Nanobody design against a Saccharothrix YbaB/EbfC protein

The target is a YbaB/EbfC family nucleoid-associated protein from Saccharothrix: MDPAAYRRLADHLRAVRQGMAGIRASADSPDGLITATVDARGELLDLELNPRVYRDPDADGLSGRIVATVAEATRLAQDQVAALTKRLMP

The starting nanobody, numbered sequentially along its chain, is: QVQLQESGGGLVQAGGSLRLSCAASAAISDFKRMGWYRQAPGKERAAAAAAHKNGSANAADSVKGRFTISRDNAKNTVYLQMNSLKPEDTAVYYCAARESGSGFDAYWGQGTQVTVSS

Every structure and binding effect here, however plausible, is computed rather than measured.

Q: Does predicted binding survive swapping the nanobody's arginine 98 to tyrosine and glycine 103 to lysine, both in CDR3?

A: Yes, about intact, and the starting design remains the parent sequence. Arg98 hydrogen-bonds to the target's Thr35 and Gly32 backbone and forms a salt bridge with its Glu48; Tyr98 holds nothing steadily. Compensation seems likely, since the nanobody's Arg33 takes over Thr35 and Glu48, while Lys103 replaces the nanobody's Lys32 as partner to target Asp46.

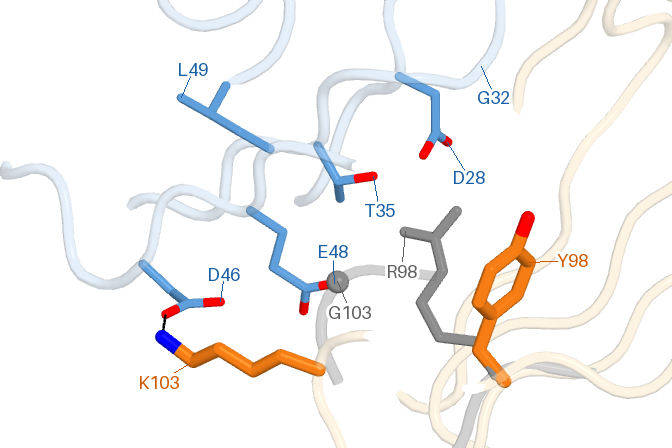
Glycine 103 to lysine and arginine 98 to tyrosine, with old side chains gray, new ones orange and target residues, including Thr35, Asp46 and Glu48, blue. These views use one predicted model apiece and draw its polar contacts as dashes; the description keeps to bonds found in a majority of the models.

Q: With alanine 57 to threonine and asparagine 58 to tryptophan in CDR2, plus arginine 98 to phenylalanine, is the predicted binder stronger or weaker?

A: Neither; it is about equivalent, so the parent sequence stays. Asn58 hydrogen-bonds to target Asp28, whereas the broad Trp58 ring lies across the target's Ala27, Asp28, Ser29 and Glu72 and bonds to the Asp28 backbone. Thr57 only grazes target Leu76. Phe98 loses arginine's contacts, and Arg33 again fills in. Gains and losses may cancel.

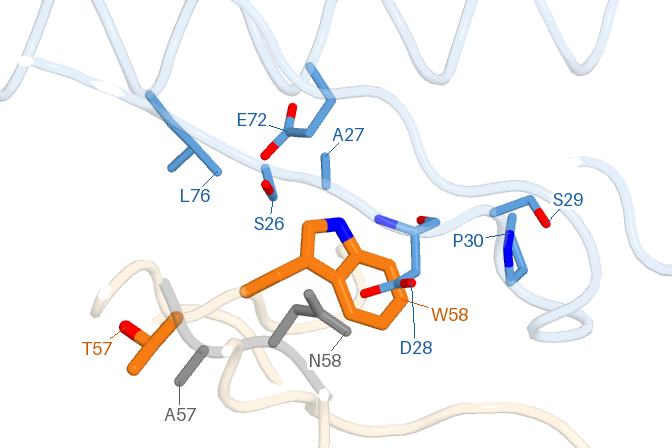
Asparagine 58 to tryptophan and alanine 57 to threonine, with target Ala27, Asp28, Ser29, Glu72 and Leu76.

Q: Is a design with alanine 50 to isoleucine and serine 56 to alanine in CDR2, plus glycine 103 to methionine, predicted to bind better?

A: No, it is predicted worse and is set aside. It has no reliable placement on the target, so only the old contacts can guide us. Ser56 hydrogen-bonds to the backbone of target Ser26, which alanine's side chain cannot do. Ala50 and Gly103 just skim the target, where bulkier residues might crowd it.

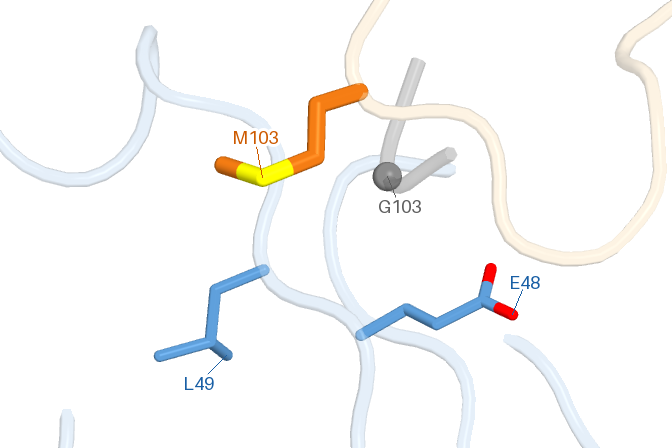
Glycine 103 to methionine, laid onto the earlier design's pose, near target Glu48 and Leu49.

Q: What do serine 56 to lysine and arginine 98 to glycine do to predicted binding?

A: They impair it, and neither is kept. The binding position becomes uncertain. Glycine removes the charge facing target Glu48, and a long lysine replaces the short hydroxyl at target Ser26. Since Arg98 has been replaced before without a net cost, suspicion falls on Lys56, although glycine could also loosen CDR3.

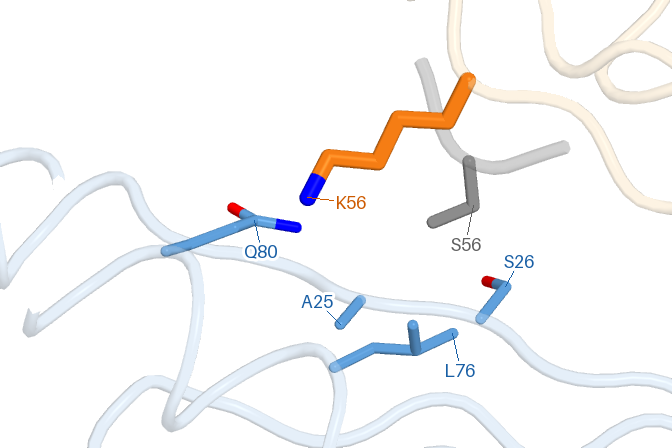
Serine 56 to lysine, laid onto the earlier design's pose, near target Ala25, Ser26 and Gln80.

Q: Does modelled binding withstand arginine 33 to lysine in CDR1, together with asparagine 58 to glycine?

A: Yes, essentially unchanged, and the parent sequence stands. Lys33 preserves arginine's salt bridge with target Asp28, though not its packing. Gly58 gives up its contact with Asp28, and Arg98 loses its hydrogen bonds to target Gly32 and Thr35. Those bonds appear dispensable here, perhaps because the charge pairing survives.

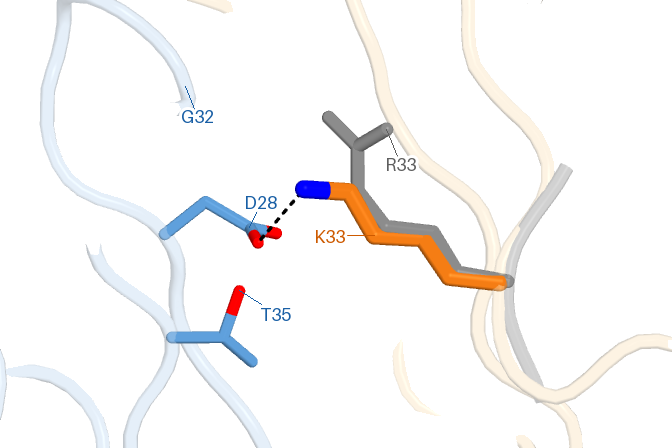
Arginine 33 to lysine, with target Asp28, Gly32 and Thr35.

Q: Which is expected from asparagine 54 to valine in CDR2, with glycine 103 to serine and phenylalanine 104 to threonine in CDR3: a stronger binder or a weaker one?

A: A weaker one, which is dropped. No dependable pose emerges. In the parent sequence, Asn54 rests against target Arg24 and hydrogen-bonds to target Ser26, while Phe104 lies on target Pro51. Valine lacks the amide and threonine the ring, so separate parts of the interface change at once and blame cannot be assigned.

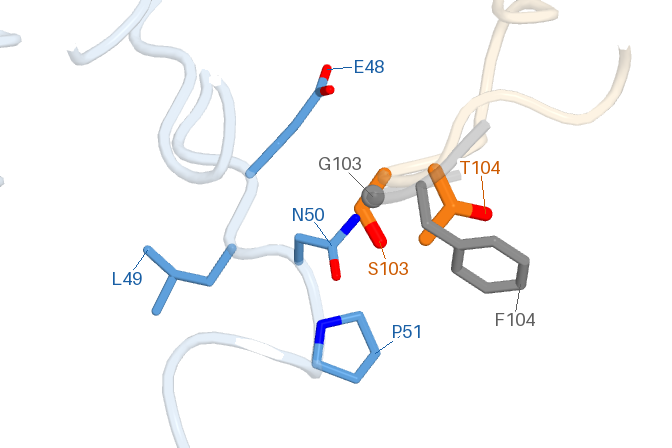
Glycine 103 to serine and phenylalanine 104 to threonine, with target Glu48, Asn50 and Pro51.

Q: Do asparagine 54 to serine, glycine 103 to asparagine and phenylalanine 104 to leucine give a better predicted binder?

A: No, a worse one, again without a trustworthy pose, and the parent sequence stays. Serine is polar but may be too short to reproduce Asn54's bond to target Ser26. Leucine is hydrophobic but offers target Pro51 no flat ring. Losing the flexibility of Gly103 could matter too.

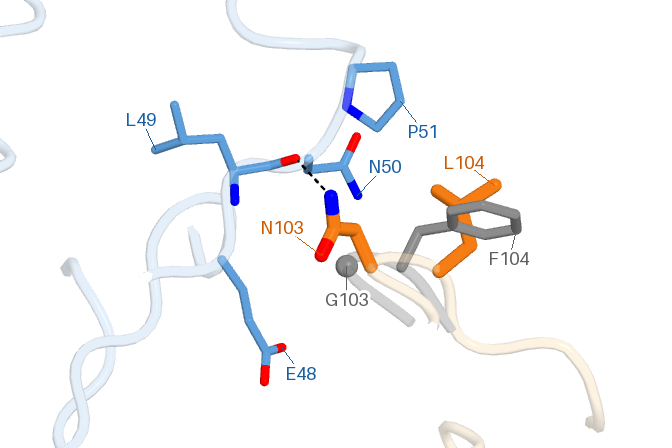
Glycine 103 to asparagine and phenylalanine 104 to leucine, with target Glu48, Asn50 and Pro51.

Q: How do alanine 50 to asparagine and, in CDR3, serine 102 to lysine affect computed binding?

A: They leave it about the same and are not carried forward. Before and after, nanobody position 50 only brushes target Asp28, and position 102 only brushes target Glu48. Lysine could pair with that glutamate, but no salt bridge forms. A nearby opposite charge does not guarantee an interaction.

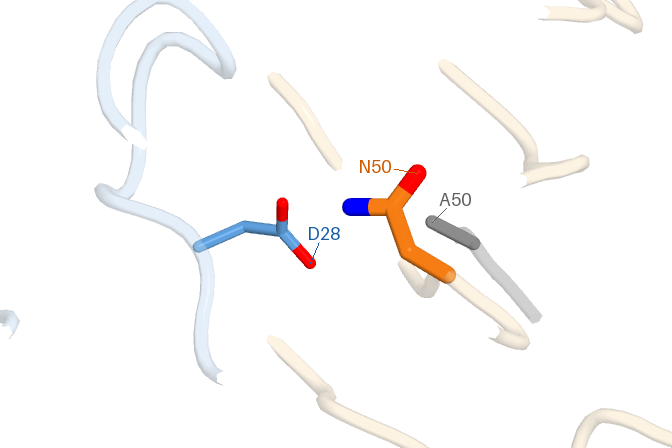
Alanine 50 to asparagine, beside target Asp28.

Q: Does predicted binding come through lysine 32 to arginine in CDR1 and histidine 52 to tyrosine in CDR2 intact?

A: No, it weakens, and both swaps are discarded. The design finds no convincing position. Lys32 forms salt bridges with target Asp46 and Glu48, and His52 packs against target Ser26 while hydrogen-bonding to target Asp28. Arginine keeps the charge and tyrosine keeps a ring, but both are larger and may upset that geometry.

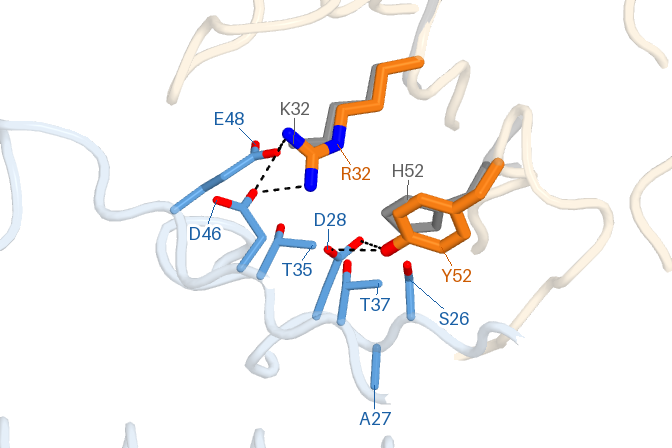
Histidine 52 to tyrosine and lysine 32 to arginine, with target Ser26, Asp28, Asp46 and Glu48.

Q: Is the design with arginine 33 to tyrosine and asparagine 58 to leucine modelled as stronger or weaker than the parent sequence?

A: Weaker, so it goes no further. Its placement is unresolved. Both old residues engage target Asp28, and neither replacement offers that carboxylate a positive charge or an amide. Glycine was tolerated at 58 alongside Lys33, which suggests the lost charge at 33 is the problem, although leucine may contribute.

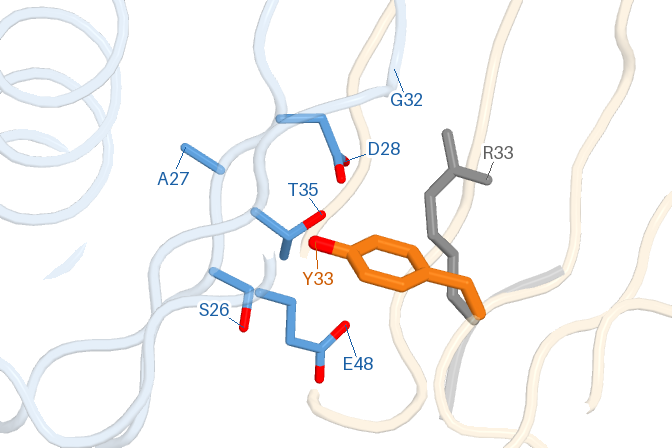
Arginine 33 to tyrosine, laid onto the earlier design's pose, near target Asp28, Thr35 and Glu48.

Q: Are lysine 32 to arginine and serine 56 to threonine predicted to make a better binder?

A: No, a worse one, and the parent sequence holds. Both swaps are conservative, yet the pose is no longer credible. Threonine retains a hydroxyl but adds a methyl group where Ser56 fits against target Ser26. Arginine changes the shape of the charge offered to target Asp46 and Glu48. Either could be responsible.

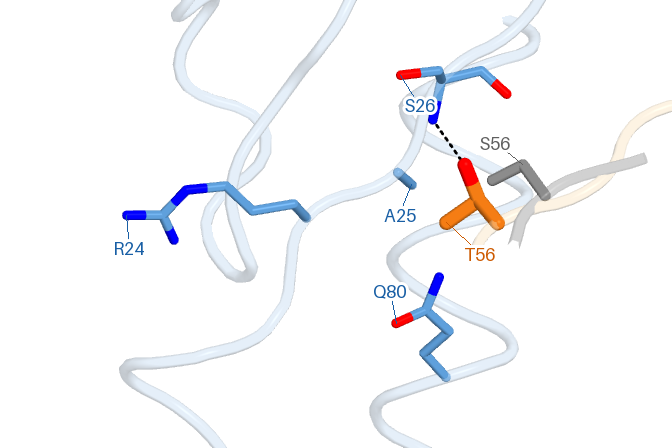
Serine 56 to threonine, with target Arg24, Ala25, Ser26 and Gln80.

Q: What happens to expected binding with arginine 33 to glutamine and glycine 103 to asparagine?

A: It declines, the pose is doubtful, and the swaps are left behind. Neutral glutamine cannot form the salt bridge with target Asp28 that arginine and lysine make, which again points to a need for positive charge. However, Asn103 has also appeared in another weaker design and may share the blame.

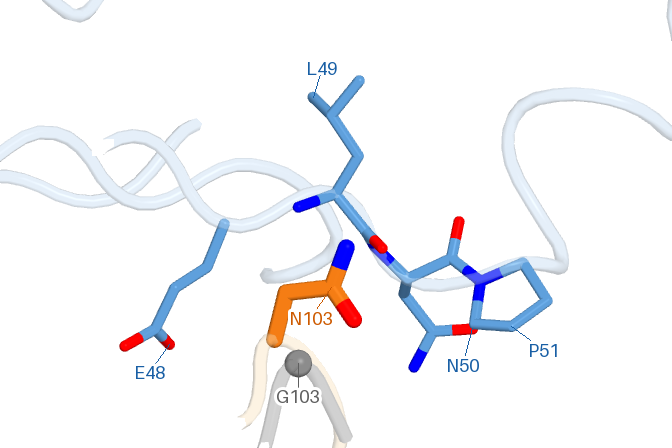
Glycine 103 to asparagine, laid onto the earlier design's pose, near target Glu48, Leu49 and Asn50.

Q: Does predicted binding survive glycine 101 to serine, phenylalanine 104 to tyrosine and alanine 106 to glutamate, all in CDR3?

A: Yes, and it improves, so this design becomes the parent sequence. The contacts do not explain why. Positions 101 and 106 make no lasting contact before or after, and Tyr104 merely grazes target Asn50 where phenylalanine packed against target Pro51. A change in the loop's preferred shape is one possibility.

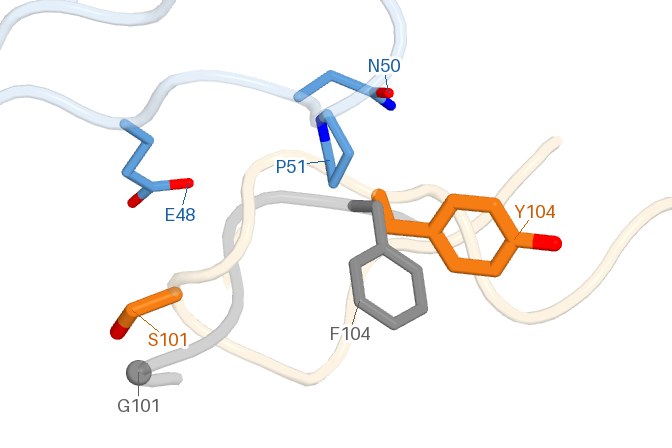
Phenylalanine 104 to tyrosine and glycine 101 to serine, with target Glu48, Asn50 and Pro51.

Q: Should asparagine 58 to proline with tyrosine 104 to threonine yield a stronger predicted binder or a weaker one?

A: Neither; it is comparable, and the parent sequence is retained. Pro58 trades a hydrogen bond to target Asp28 for packing on target Ala27. Thr104 sits against the target's Glu48 and Asn50, hydrogen-bonding to the latter, which tyrosine hardly reached. Position 104 therefore seems not to require a ring in this setting.

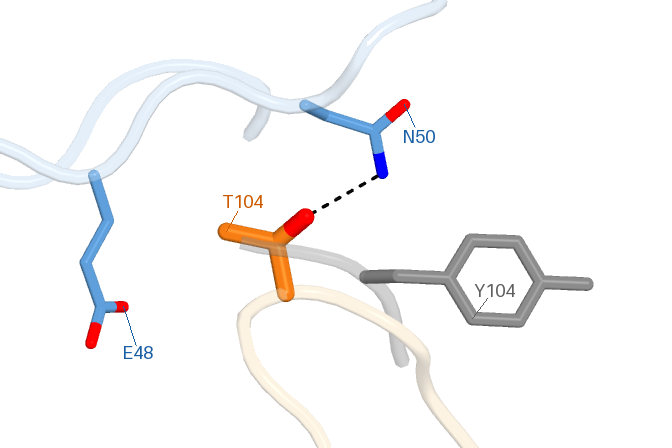
Tyrosine 104 to threonine, with target Glu48 and Asn50.

Q: Is the variant with alanine 50 to proline and tyrosine 104 to histidine predicted to be the better binder?

A: No, it is predicted far worse and is abandoned. It cannot be placed with confidence. The old residues only lightly touch target Asp28 and Asn50, respectively, so lost contacts explain little. Proline might distort the nanobody's backbone at the base of CDR2, but histidine is not tested separately.

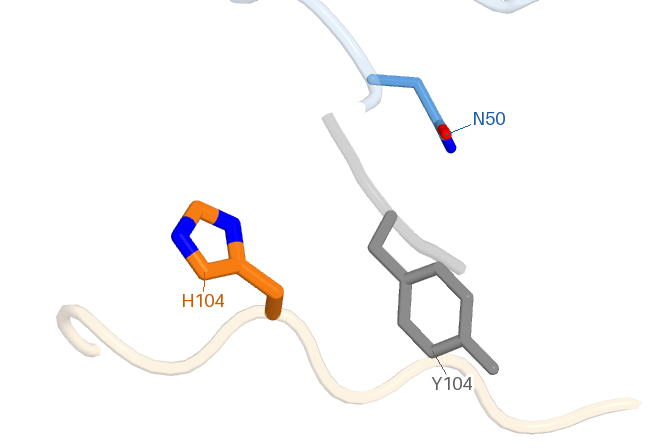
Tyrosine 104 to histidine, laid onto the earlier design's pose, near target Asn50.

Q: What is the modelled effect of lysine 32 to proline and tyrosine 104 to valine?

A: They reduce binding, so the parent sequence is unchanged. Pro32 loses lysine's salt bridge with target Glu48 and makes no stable contact in return. Val104 packs against target Pro51 instead of brushing target Asn50. The missing charge is a plausible cause, though proline may also reshape CDR1 and valine lacks the hydroxyl of tyrosine or threonine.

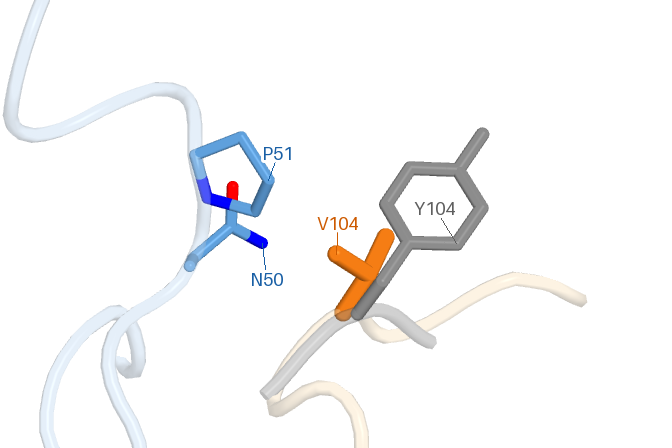
Tyrosine 104 to valine, with target Asn50 and Pro51.

Q: Does computed binding hold up under lysine 53 to serine and asparagine 58 to tryptophan, both in CDR2?

A: Yes, and it strengthens, making this the new parent sequence. Position 53 stays clear of the target. Trp58 exchanges asparagine's hydrogen bond to target Asp28 for packing across Ala27 and Asp28 on a target strand and Glu72 and Leu76 on a target helix. That coverage probably helps, even though the nanobody's Asp61 now approaches the like-charged Glu72. Trp58 brought no net gain earlier, when Arg98 was also replaced, and Ser53 may contribute here.

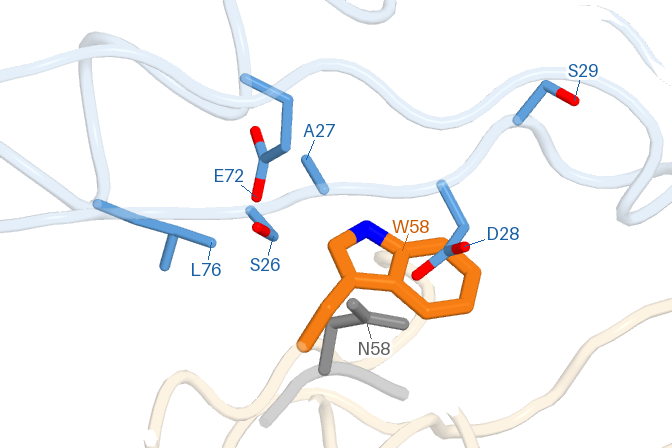
Asparagine 58 to tryptophan, with target Ala27, Asp28, Glu72 and Leu76.

Q: With tryptophan 58 to lysine and arginine 98 to glycine, is predicted binding stronger or weaker?

A: Much weaker, and the design is rejected. No reliable pose remains. A slender lysine is unlikely to cover the surface from target Ala27 to Leu76 as tryptophan does, and glycine removes arginine's links to target Gly32, Thr35 and Glu48. Each site has tolerated other swaps, so the cost may come from losing both, or from glycine itself.

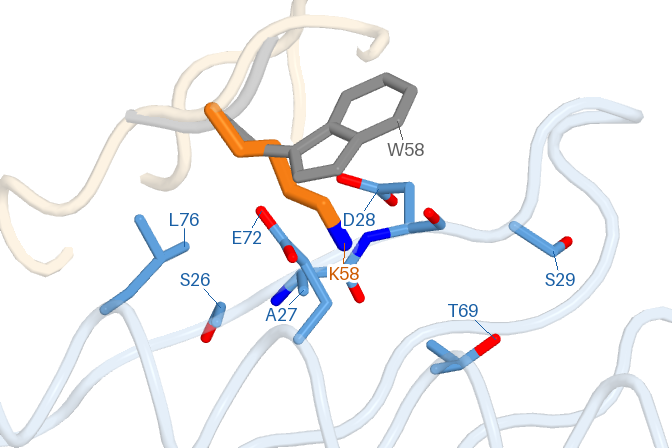
Tryptophan 58 to lysine, laid onto the earlier design's pose, near target Ala27, Asp28, Glu72 and Leu76.

Q: Do alanine 59 to tyrosine in CDR2 and aspartate 105 to threonine in CDR3 produce a better predicted binder?

A: Yes, and both are kept. Neither new residue touches the target steadily, and Ala59 had only skimmed target Glu72, so the effect looks indirect. Ser56 gains hydrogen bonds to the target's Gln80 and Arg24 backbone, while Trp58 shifts from target Glu72 and Leu76 toward target Pro30. Removing a negative charge may also suit this acidic surface.

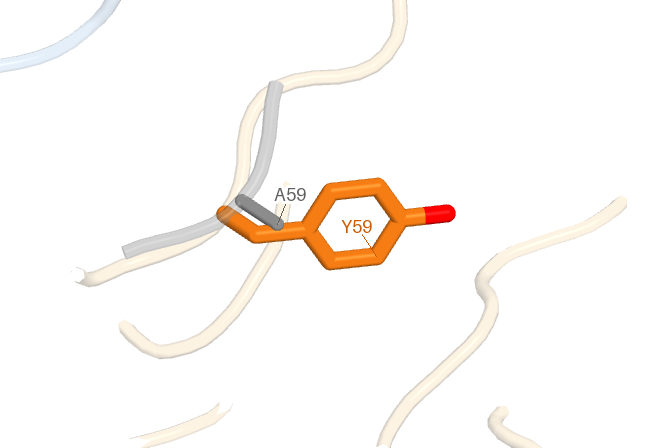
Alanine 59 to tyrosine, with no target residue close enough to be drawn.

This last design is the best overall, predicted to bind far better than the start, with a moderately confident interface. It carries Ser53, Trp58, Tyr59, Ser101, Tyr104, Thr105 and Glu106: QVQLQESGGGLVQAGGSLRLSCAASAAISDFKRMGWYRQAPGKERAAAAAAHSNGSAWYADSVKGRFTISRDNAKNTVYLQMNSLKPEDTAVYYCAARESSSGYTEYWGQGTQVTVSS

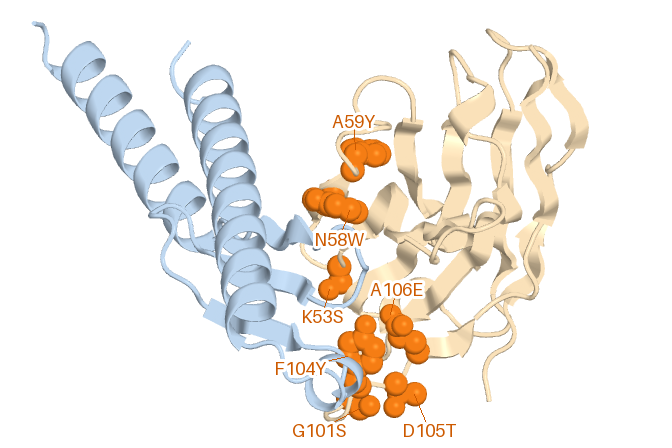
The whole final complex, with the target pale blue, the nanobody pale orange and side chains that differ from the start as orange spheres.

So what does this target want? The predictions favor positive side chains opposite its acidic strand residues: arginine or lysine at nanobody position 33 for Asp28, and Lys32 and Arg98 for Glu48. Arg98 appears replaceable when Arg33 takes over. Along the target's Arg24 to Asp28 stretch, they favor the compact hydrogen-bonding side chains of the nanobody's His52, Asn54 and Ser56.

They also favor a broad tryptophan at 58, covering target Ala27 to Pro30, and tyrosine or threonine at 104. In the final model, Tyr104 packs along target Glu48 to Pro51 and hydrogen-bonds to Asn50. The framework adds a backbone hydrogen bond from Ala47 to target Pro30 and a salt bridge from Lys64 to target Glu72.

The predictions argue against a neutral residue at 33, replacing 32, 52, 54 or 56, proline at 50 and glycine at 98. Because every design combines swaps, these are patterns and not isolated effects.